The site on this target sets a mixed chemical problem. A greasy strip of aromatic and aliphatic side chains wants water kept off it, while the loops beside it offer hydroxyls, charges and exposed backbone that want hydrogen-bonding partners. A binder has to satisfy both at once. The target is a DUF4183 domain-containing protein from Paenibacillus, and the sequence shown may be just one domain of it.

Target sequence: MIQRYFFIPSIDVTLSEEWRLSAGQFTDDSGKTIERFQSVGKKGYYNLFINGVIQAGGLFDVSKDALYIKRTGTTILAGTPIIIESIKIKAYIV

The binder is a nanobody, numbered here straight along the chain.

Starting binder: QVQLVESGGGLVQPGGSLRLSCAASGSTAKIILMGWYRQAPGKQRELVAHILGEGGAQYADSVKGRFTISRDNAKNTVYLQMNSLKPEDTAVYYCNERAYRYNPARPQLIPIYDSWGQGTQVTVSS

Here is the predicted structure of the unmutated complex.
């Protein structure tokens, strides 16, 4: 089961330190604001896309309450879409 | 076509409050960023506040703590509550709606439209 979450920064963000984005900043596919990200369990995972480019798993963490993007020294421009995919895997997926 | 109708502008004394409203009609997208920009005489149009959904608010530094953006998705309406108004807040305030389509084959938001209201004048003066 895949859930998707969307955020669009209004100003440029320089990753001079870890950036915490609360789940309440995001919407789901329907445009509804969310309170927390879906838990993916032991076998599931998250993907992070910045401007359509998938990010290595070591560059971010997701908790139920926030996305954390690690310090890289780069700048995310205003208007750049940030997308989280939450992939929950059930025992019968082949 | 999206139509944006602003209301609530006017003349107010320094320290006063105003509430702007922007009603949107004709929206067909699900991922919608709405907000307010302002333009003072002789200046460029600048961001005041954006909201994604009903809770993802973002503000310009000059208005943080004084202005609050909110959105009622059921009414397709965005609001700007402006408190502690200063003469520097005098401007034409424009409602903006940006809409996106999600492409699941390439996880990407694709812009559909970027629409503007006609503007409403806010004047803060003794």

In the starting model, the binder's L33, Y100 and L109 rest against the target's I8, with L109 also reaching F6 and P81. L52 covers F7 and T27, and Y102 lies over R4, F6 and I83. Around this greasy core, Q58 hydrogen-bonds to I8 and S10, H50 bonds to S10, and the backbone of E54 and G55 bonds to T33. Structures and binding outcomes alike are computed, not measured: each call rests on how a structure prediction model judged the interface.

## Step 1: position 108

Take the edit Q to T at position 108, in the binder's CDR3. Give a verdict on its predicted binding: tighter, looser, or the same?

Tighter, by prediction, so T108 joins the current lead. Q108 only brushes the target's G52 and I83. T108 touches lightly too, but its contacts spread to N51, G52, P81 and I83. A plausible reason is that the shorter side chain sits more easily in this crowded spot.

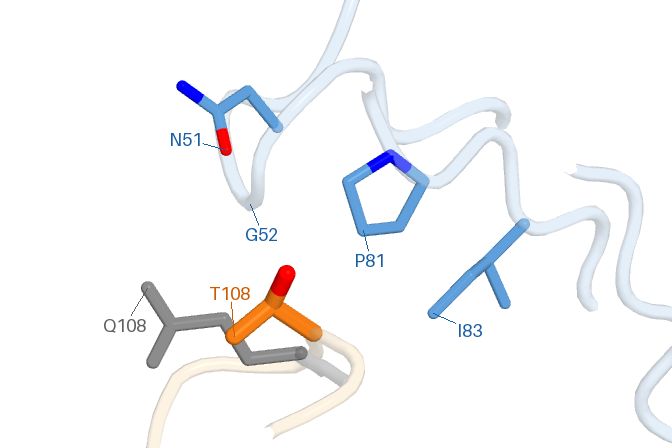
Q to T at position 108, with the old side chain in gray, the new one in orange and the target's N51, G52, P81 and I83 in blue. These views use one predicted model apiece and draw its polar contacts as dashes; a bond that most other predictions lack is treated as absent in the text.

## Step 2: positions 33, 56, 100 and 109

Four edits arrive together: L to Y at position 33 (CDR1), G to R at position 56 (CDR2), and Y to I at position 100 with L to S at position 109 (both CDR3). For binding to the target, is this variant a predicted upgrade or a downgrade?

A downgrade, and a large one in the model, so the current lead stands. Before the edits, L33, Y100 and L109 all rest on the target's I8, and G56 passes close to G24 and Q25. Afterwards the model can't place the binder with confidence, so there are no new contacts to read. Two leucines on a greasy surface have become more polar, which may contribute, but four edits at once leave the blame unassigned.

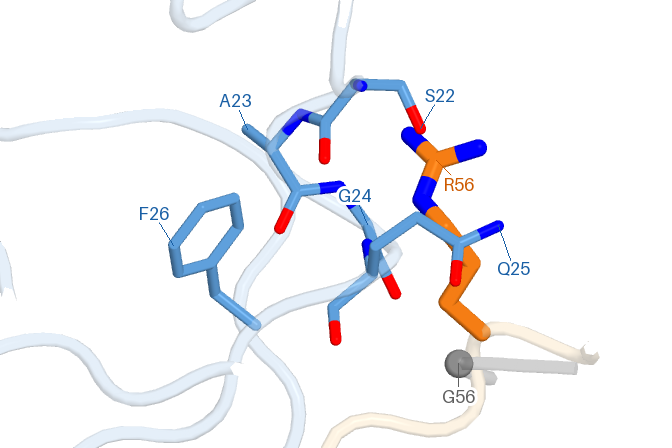
G to R at position 56, laid onto the earlier design's pose, near the target's G24 and Q25.

## Step 3: positions 33, 53, 102 and 106

Now L to N at position 33 (CDR1), G to R at position 53 (CDR2), and Y to L at position 102 with R to S at position 106 (both CDR3). Does the set compromise predicted binding relative to the current lead?

Yes, severely, and none of it is kept. In the lead, L33 sits on the target's I8 and Y102 covers R4, F6 and I83, while G53 and R106 make only glancing contacts, G53 with the T33 loop and R106 with G52. The variant has no trustworthy placement. Asparagine is a poor match for I8, which may be part of the trouble, though the edits can't be separated.

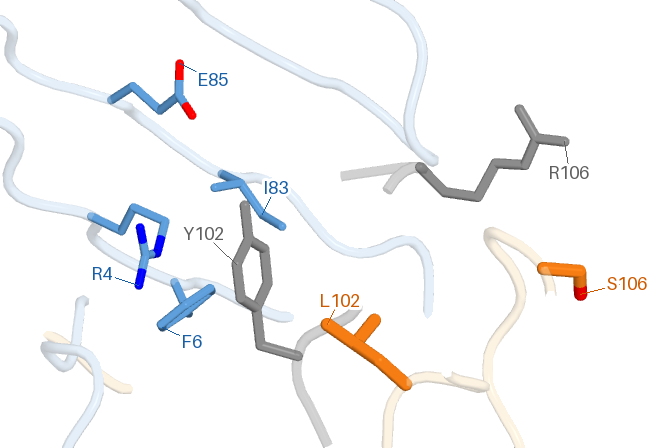
Y to L at position 102 and R to S at position 106, laid onto the earlier design's pose, near the target's R4, F6, I83 and E85.

## Step 4: positions 30, 54, 107 and 109

The edits are K to H at position 30 (CDR1), E to T at position 54 (CDR2), and P to S at position 107 with L to V at position 109 (both CDR3). Do they disrupt the binder's predicted association with the target?

Yes, association is strongly disrupted in the model, and the current lead is unchanged. The lead has K30 against the target's S30, P107 against F49, L109 across F6, I8 and P81, and a hydrogen bond from the backbone of E54 to T33. None of these can be traced in the variant, whose pose is uncertain. Valine is shorter than leucine and may cover less of the greasy patch, but that is one suspect among four.

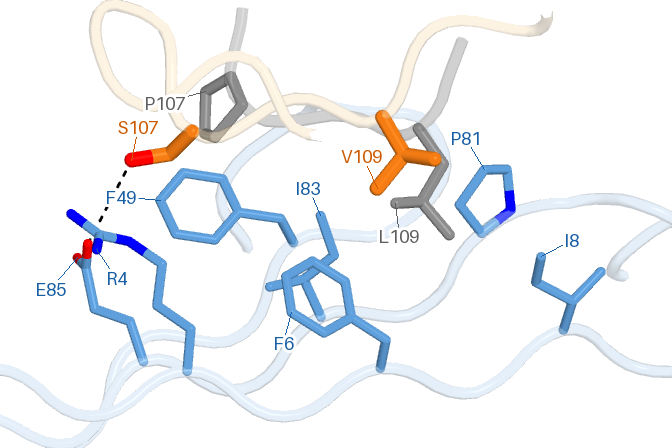
L to V at position 109 and P to S at position 107, near the target's F6, I8, F49 and P81.

## Step 5: position 108

One edit this time: T to Y at position 108, in CDR3. Give a verdict on predicted binding: tighter, looser, or the same?

Much looser, by prediction, and T108 stays. Because the edit is alone, the result belongs to it. T108 touches the target's N51, G52, P81 and I83 only lightly, and with Y108 the model loses confidence in the whole placement. The likely reason is size: a large aromatic ring replaces a small side chain where the two proteins are already close.

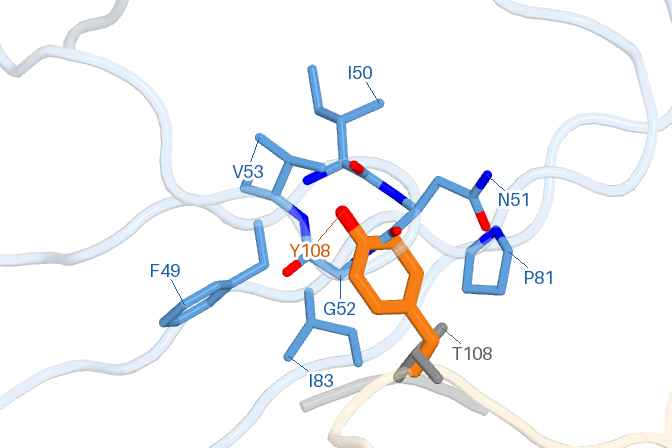
T to Y at position 108, laid onto the earlier design's pose, near the target's N51, G52, P81 and I83.

## Step 6: positions 57 and 98

Two edits: A to T at position 57 (CDR2) and R to Q at position 98 (CDR3). Is the variant a predicted upgrade or a downgrade?

A downgrade, again a large one, and neither edit is carried forward. The backbone of A57 hydrogen-bonds to the target's Q25, while R98 has no steady contact with the target at all. The variant can't be placed reliably. Nothing in the lead's contacts explains so big a drop from two modest edits, so the cause stays open.

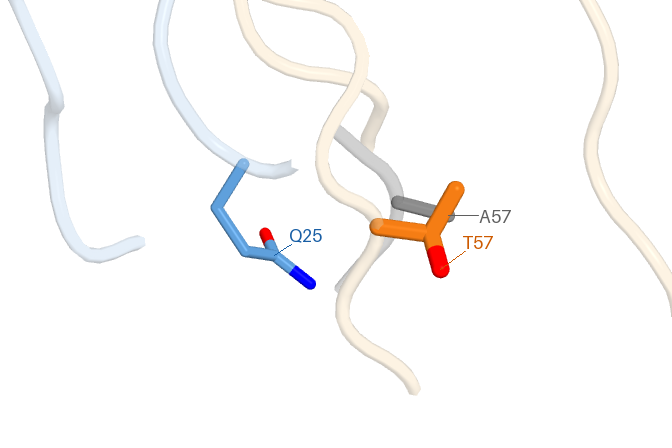
A to T at position 57, laid onto the earlier design's pose, near the target's Q25.

## Step 7: positions 106 and 108

The edits are R to N at position 106 and T to Y at position 108, neighbors in CDR3. Does the pair compromise predicted binding relative to the current lead?

Yes, by a wide margin, and the lead keeps R106 and T108. This time the contacts can be read. N106 loses the light touch R106 had on the target's G52. Y108 seems to gain, with a hydrogen bond to N51 and packing against N51 and P81, yet the interface as a whole is judged far worse. Since T to Y at position 108 also fails alone, its bulk is a reasonable suspect. New local contacts don't guarantee a better interface.

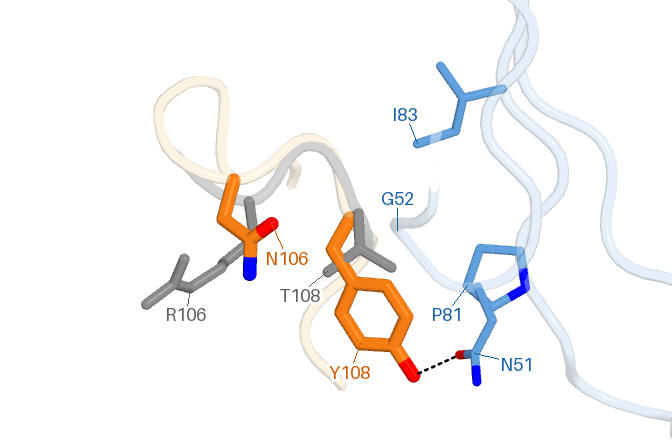
T to Y at position 108 and R to N at position 106, near the target's N51, G52, P81 and I83.

## Step 8: positions 52 and 56

Both edits fall in CDR2: L to Y at position 52 and G to K at position 56. Do they disrupt the binder's predicted association with the target?

Yes, heavily, and the current lead holds. L52 lies on the target's F7 and T27, and G56 runs close by G24 and Q25. The variant yields no dependable pose. Glycine has no side chain, so a long, charged lysine may simply lack room there, although the change at position 52 could matter as much.

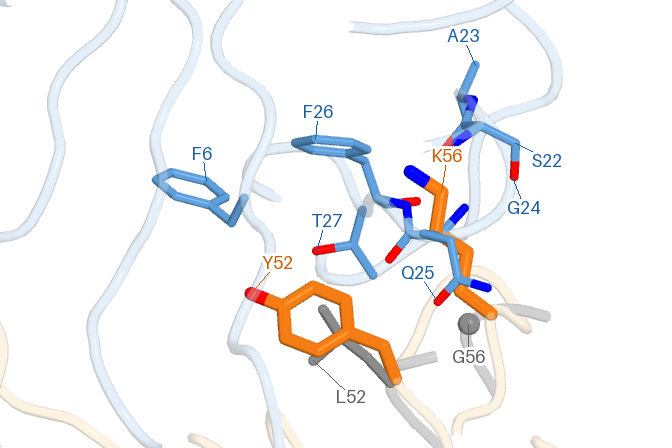
L to Y at position 52 and G to K at position 56, laid onto the earlier design's pose, near the target's G24, Q25 and T27.

## Step 9: positions 58 and 109

Consider Q to I at position 58 (CDR2) with L to Y at position 109 (CDR3). Give a verdict on predicted binding: tighter, looser, or the same?

Much looser, in the model's view, so both original residues remain. The side chain of Q58 is among the busiest in the interface: it rests on the target's F7, P9 and S10 and hydrogen-bonds to S10 and to the backbone of I8 and S10. Isoleucine can't form hydrogen bonds through its side chain, a likely cost. L109 changes too, and the variant's placement is too uncertain to divide the blame.

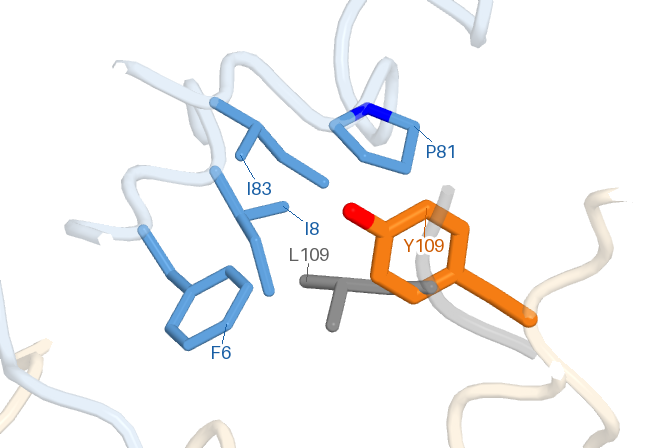
L to Y at position 109, laid onto the earlier design's pose, near the target's F6, I8, P81 and I83.

## Step 10: positions 52 and 58

Two CDR2 edits: L to I at position 52 and Q to G at position 58. Is the variant a predicted upgrade or a downgrade?

A downgrade, and a large one, so neither is kept. I52 still touches the target's T27 but trades F7 for I8. G58 barely grazes S10, and all the side-chain hydrogen bonds of Q58 are gone, as they must be without a side chain. Nearby, H50 switches its hydrogen bond from S10 to the backbone of I8, the backbone of Y59 gains one to S10, A57 loses its bond to Q25, and L109 comes off I8. The gains don't make up for the losses.

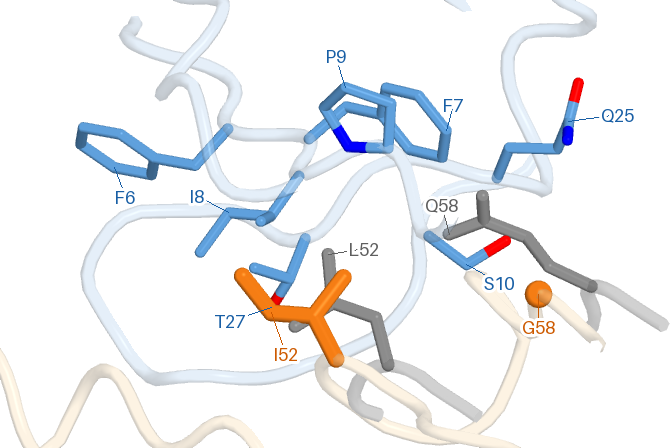
L to I at position 52 and Q to G at position 58, near the target's F7, I8, S10 and T27.

## Step 11: positions 52 and 109

The edits are L to N at position 52 (CDR2) and L to M at position 109 (CDR3). Does the pair compromise predicted binding relative to the current lead?

Yes, badly, and both leucines stay. They cover the target's greasy surface from two sides, L52 on F7 and L109 on F6, I8 and P81. With the edits, the model no longer settles on a credible pose. A polar asparagine facing F7 is a plausible weakness, but methionine's share can't be told apart.

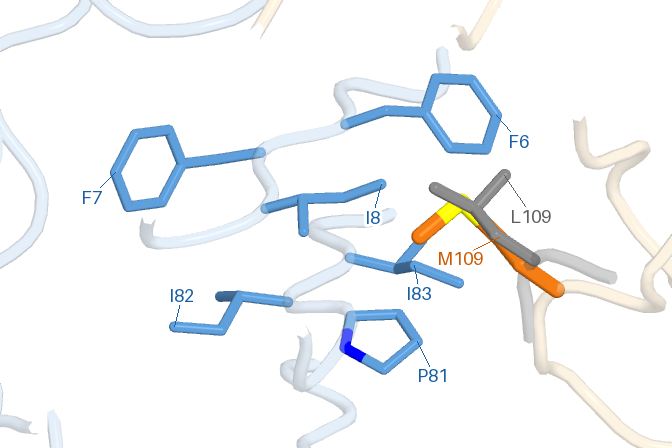
L to M at position 109, near the target's F6, I8, P81 and I83.

## Step 12: positions 55 and 107

Next come G to R at position 55 (CDR2) and P to N at position 107 (CDR3). Do they disrupt the binder's predicted association with the target?

No, association is promoted in the model, and both edits enter the current lead. The backbone of residue 55 keeps its hydrogen bond to the target's T33, and the new arginine side chain adds packing on T33 and a hydrogen bond to its backbone. N107 rests on F49 just as P107 did. Elsewhere, L47 reaches I11, the backbone of L52 bonds to T33, and Y102 bonds to R4. Arginine's long, polar side chain suits an exposed loop, a likely help, though the two edits were not tested apart.

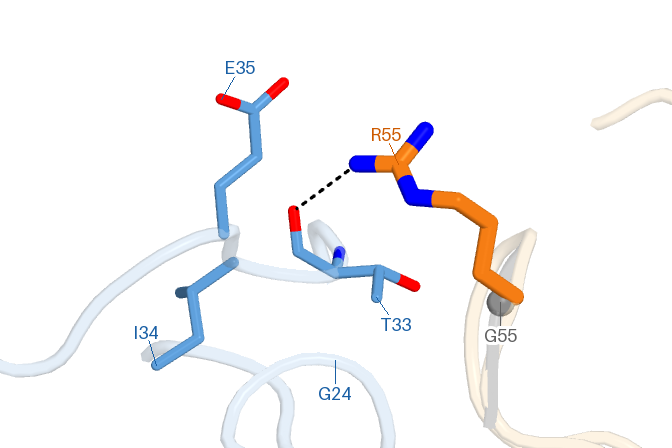
G to R at position 55, near the target's G24, T33, I34 and E35.

## Step 13: positions 56 and 109

Take G to T at position 56 (CDR2) and L to F at position 109 (CDR3). Give a verdict on predicted binding: tighter, looser, or the same?

Much looser, by prediction, and the lead is untouched. G56 skims the target's G24, Q25 and T33, and L109 spans F6, I8 and P81. The variant can't be placed with any assurance. Both edits add bulk at close quarters, which may be the difficulty, but the result doesn't say which matters more.

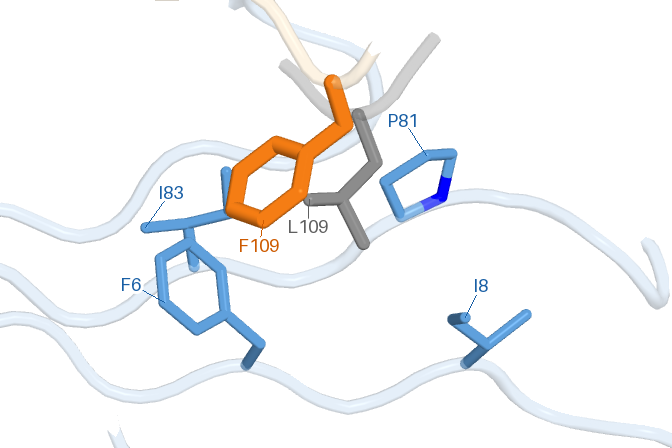
L to F at position 109, laid onto the earlier design's pose, near the target's F6, I8, P81 and I83.

## Step 14: positions 50, 57, 98 and 111

Four edits: H to T at position 50 and A to T at position 57 (both CDR2), with R to Q at position 98 and P to R at position 111 (both CDR3). Is the variant a predicted upgrade or a downgrade?

An upgrade, in the model, and all four are carried forward. T50 keeps the packing and the hydrogen bond that H50 had with the target's S10, and the backbone of T57 still bonds to Q25. Positions 98 and 111 have no steady contact before or after. Q58 even loses its hydrogen bond to the S10 side chain, while keeping those to the backbone of I8 and S10. The contacts therefore don't explain the gain. Two of these edits, at positions 57 and 98, fared badly as a pair in step 6, so their effect may depend on what surrounds them.

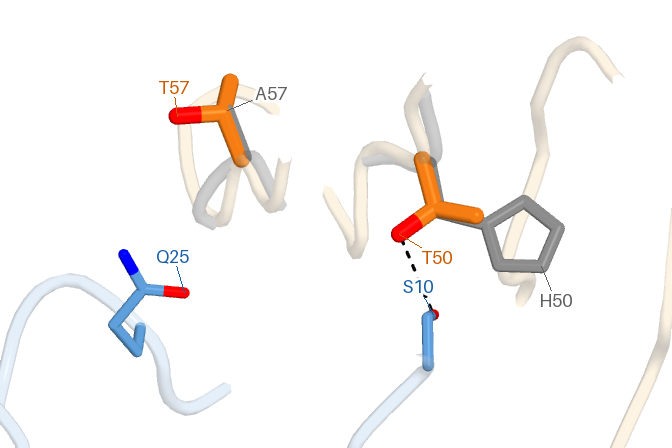
H to T at position 50 and A to T at position 57, near the target's S10 and Q25.

## Step 15: positions 58 and 109

The edits are Q to V at position 58 (CDR2) and L to F at position 109 (CDR3). Does the pair compromise predicted binding relative to the current lead?

Yes, by a large margin, and neither is kept. V58 touches the target's I8 and S10 but has lost the hydrogen bonds of Q58, which a valine side chain can't replace. F109 leaves F6, I8 and P81 for R4, F49 and I83. L47 also comes away from I11, and the side chain of E54 drops its hydrogen bonds to T33. The interface has shifted broadly, and the two edits share responsibility.

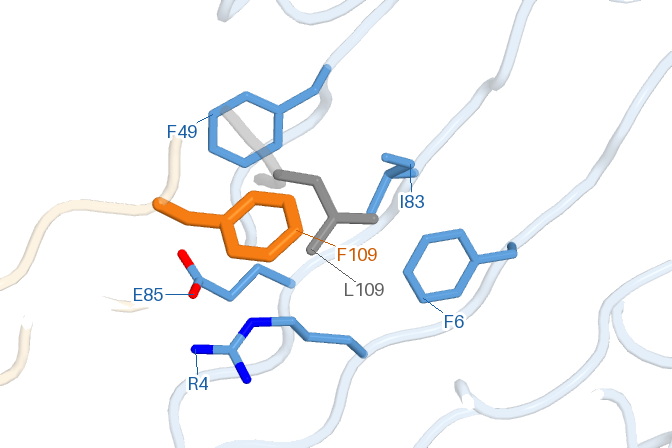
L to F at position 109, with the old binder laid onto the new pose, near the target's R4, F6, F49 and I83.

## Step 16: position 107

A single edit: N to H at position 107, in CDR3. Does it disrupt the binder's predicted association with the target?

No, association is essentially unaffected in the model, and with nothing gained the lead keeps N107. Either side chain rests on the target's F49. That unchanged contact probably accounts for the even result.

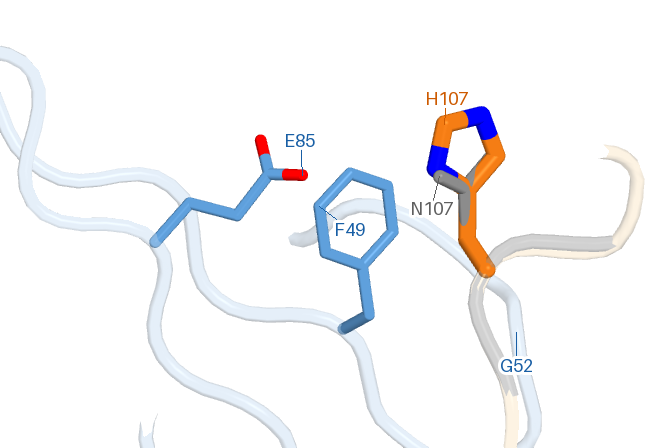
N to H at position 107, near the target's F49, G52 and E85.

## Step 17: positions 54, 100, 102 and 109

The edits are E to Y at position 54 (CDR2), with Y to F at position 100, Y to T at position 102 and L to S at position 109 (all CDR3). Give a verdict on predicted binding: tighter, looser, or the same?

Looser, by prediction, and plainly so, which leaves the lead as it was. Y54 keeps only the backbone hydrogen bond to the target's T33, losing those made by the glutamate side chain. F100 holds I8 and adds F6. T102 gives up R4 and I83 for packing on F6 and D29 and a hydrogen bond to D29. S109 keeps F6 but loses I8 and P81, as might be expected of a small, polar side chain. With four edits together, no single one can be blamed.

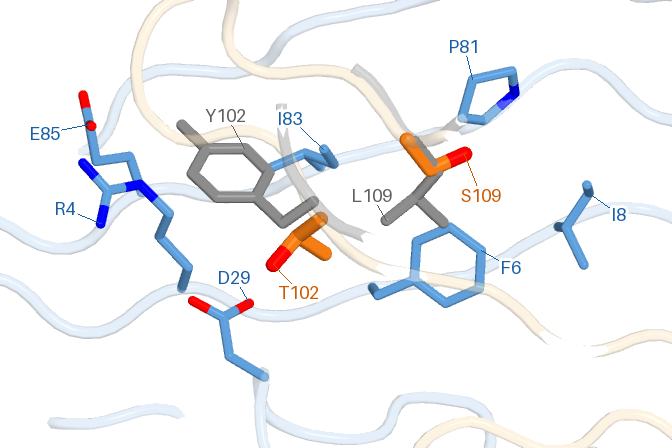
Y to T at position 102 and L to S at position 109, near the target's R4, F6, I8, D29 and P81.

## Where the lead ends up

The best design overall is the one from step 14. It differs from the start by T50, R55, T57, Q98, N107, T108 and R111, and it is predicted to bind far better than the starting binder.

Final binder: QVQLVESGGGLVQPGGSLRLSCAASGSTAKIILMGWYRQAPGKQRELVATILGERGTQYADSVKGRFTISRDNAKNTVYLQMNSLKPEDTAVYYCNEQAYRYNPARNTLIRIYDSWGQGTQVTVSS

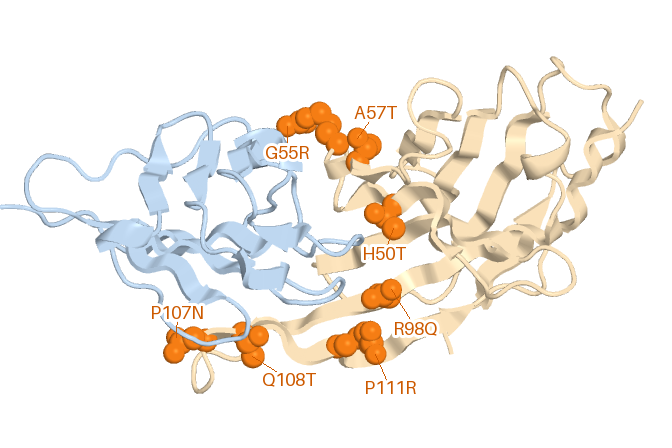
The whole final complex, with the target in pale blue, the binder in pale orange and the side chains that differ from the start as orange spheres.

## What this target wants from a binder

The predictions favor a greasy core with a polar rim. Leucine suits positions 33, 52 and 109, against the target's F6, F7, I8 and P81. Every replacement tried there sits in a weaker variant, whether polar, smaller, aromatic or, at positions 52 and 109, close to leucine in size. Those edits always came in company, so the case is strong for the group and less certain for each residue. Tyrosine at positions 100 and 102 is favored with the same caution.

Around that core, position 58 wants a side chain that can hydrogen-bond to I8 and S10: isoleucine, glycine and valine all appear in much weaker variants. Glutamate at position 54 and arginine at position 55 both engage T33, and arginine arrived in an improved pair. Position 107 tolerates asparagine or histidine against F49. Threonine at position 50 keeps the contact with S10, but its own contribution is unproven, as is that of the edits at positions 57, 98 and 111.

What to avoid is clearest at position 108, where threonine improves on glutamine and tyrosine alone is enough to spoil the prediction. Position 56 probably also needs to stay small, since arginine, lysine and threonine there all belong to failing combinations. The model's advice is to keep the leucines, keep Q58 bonding, add polar reach toward T33, and leave the tight spots uncrowded.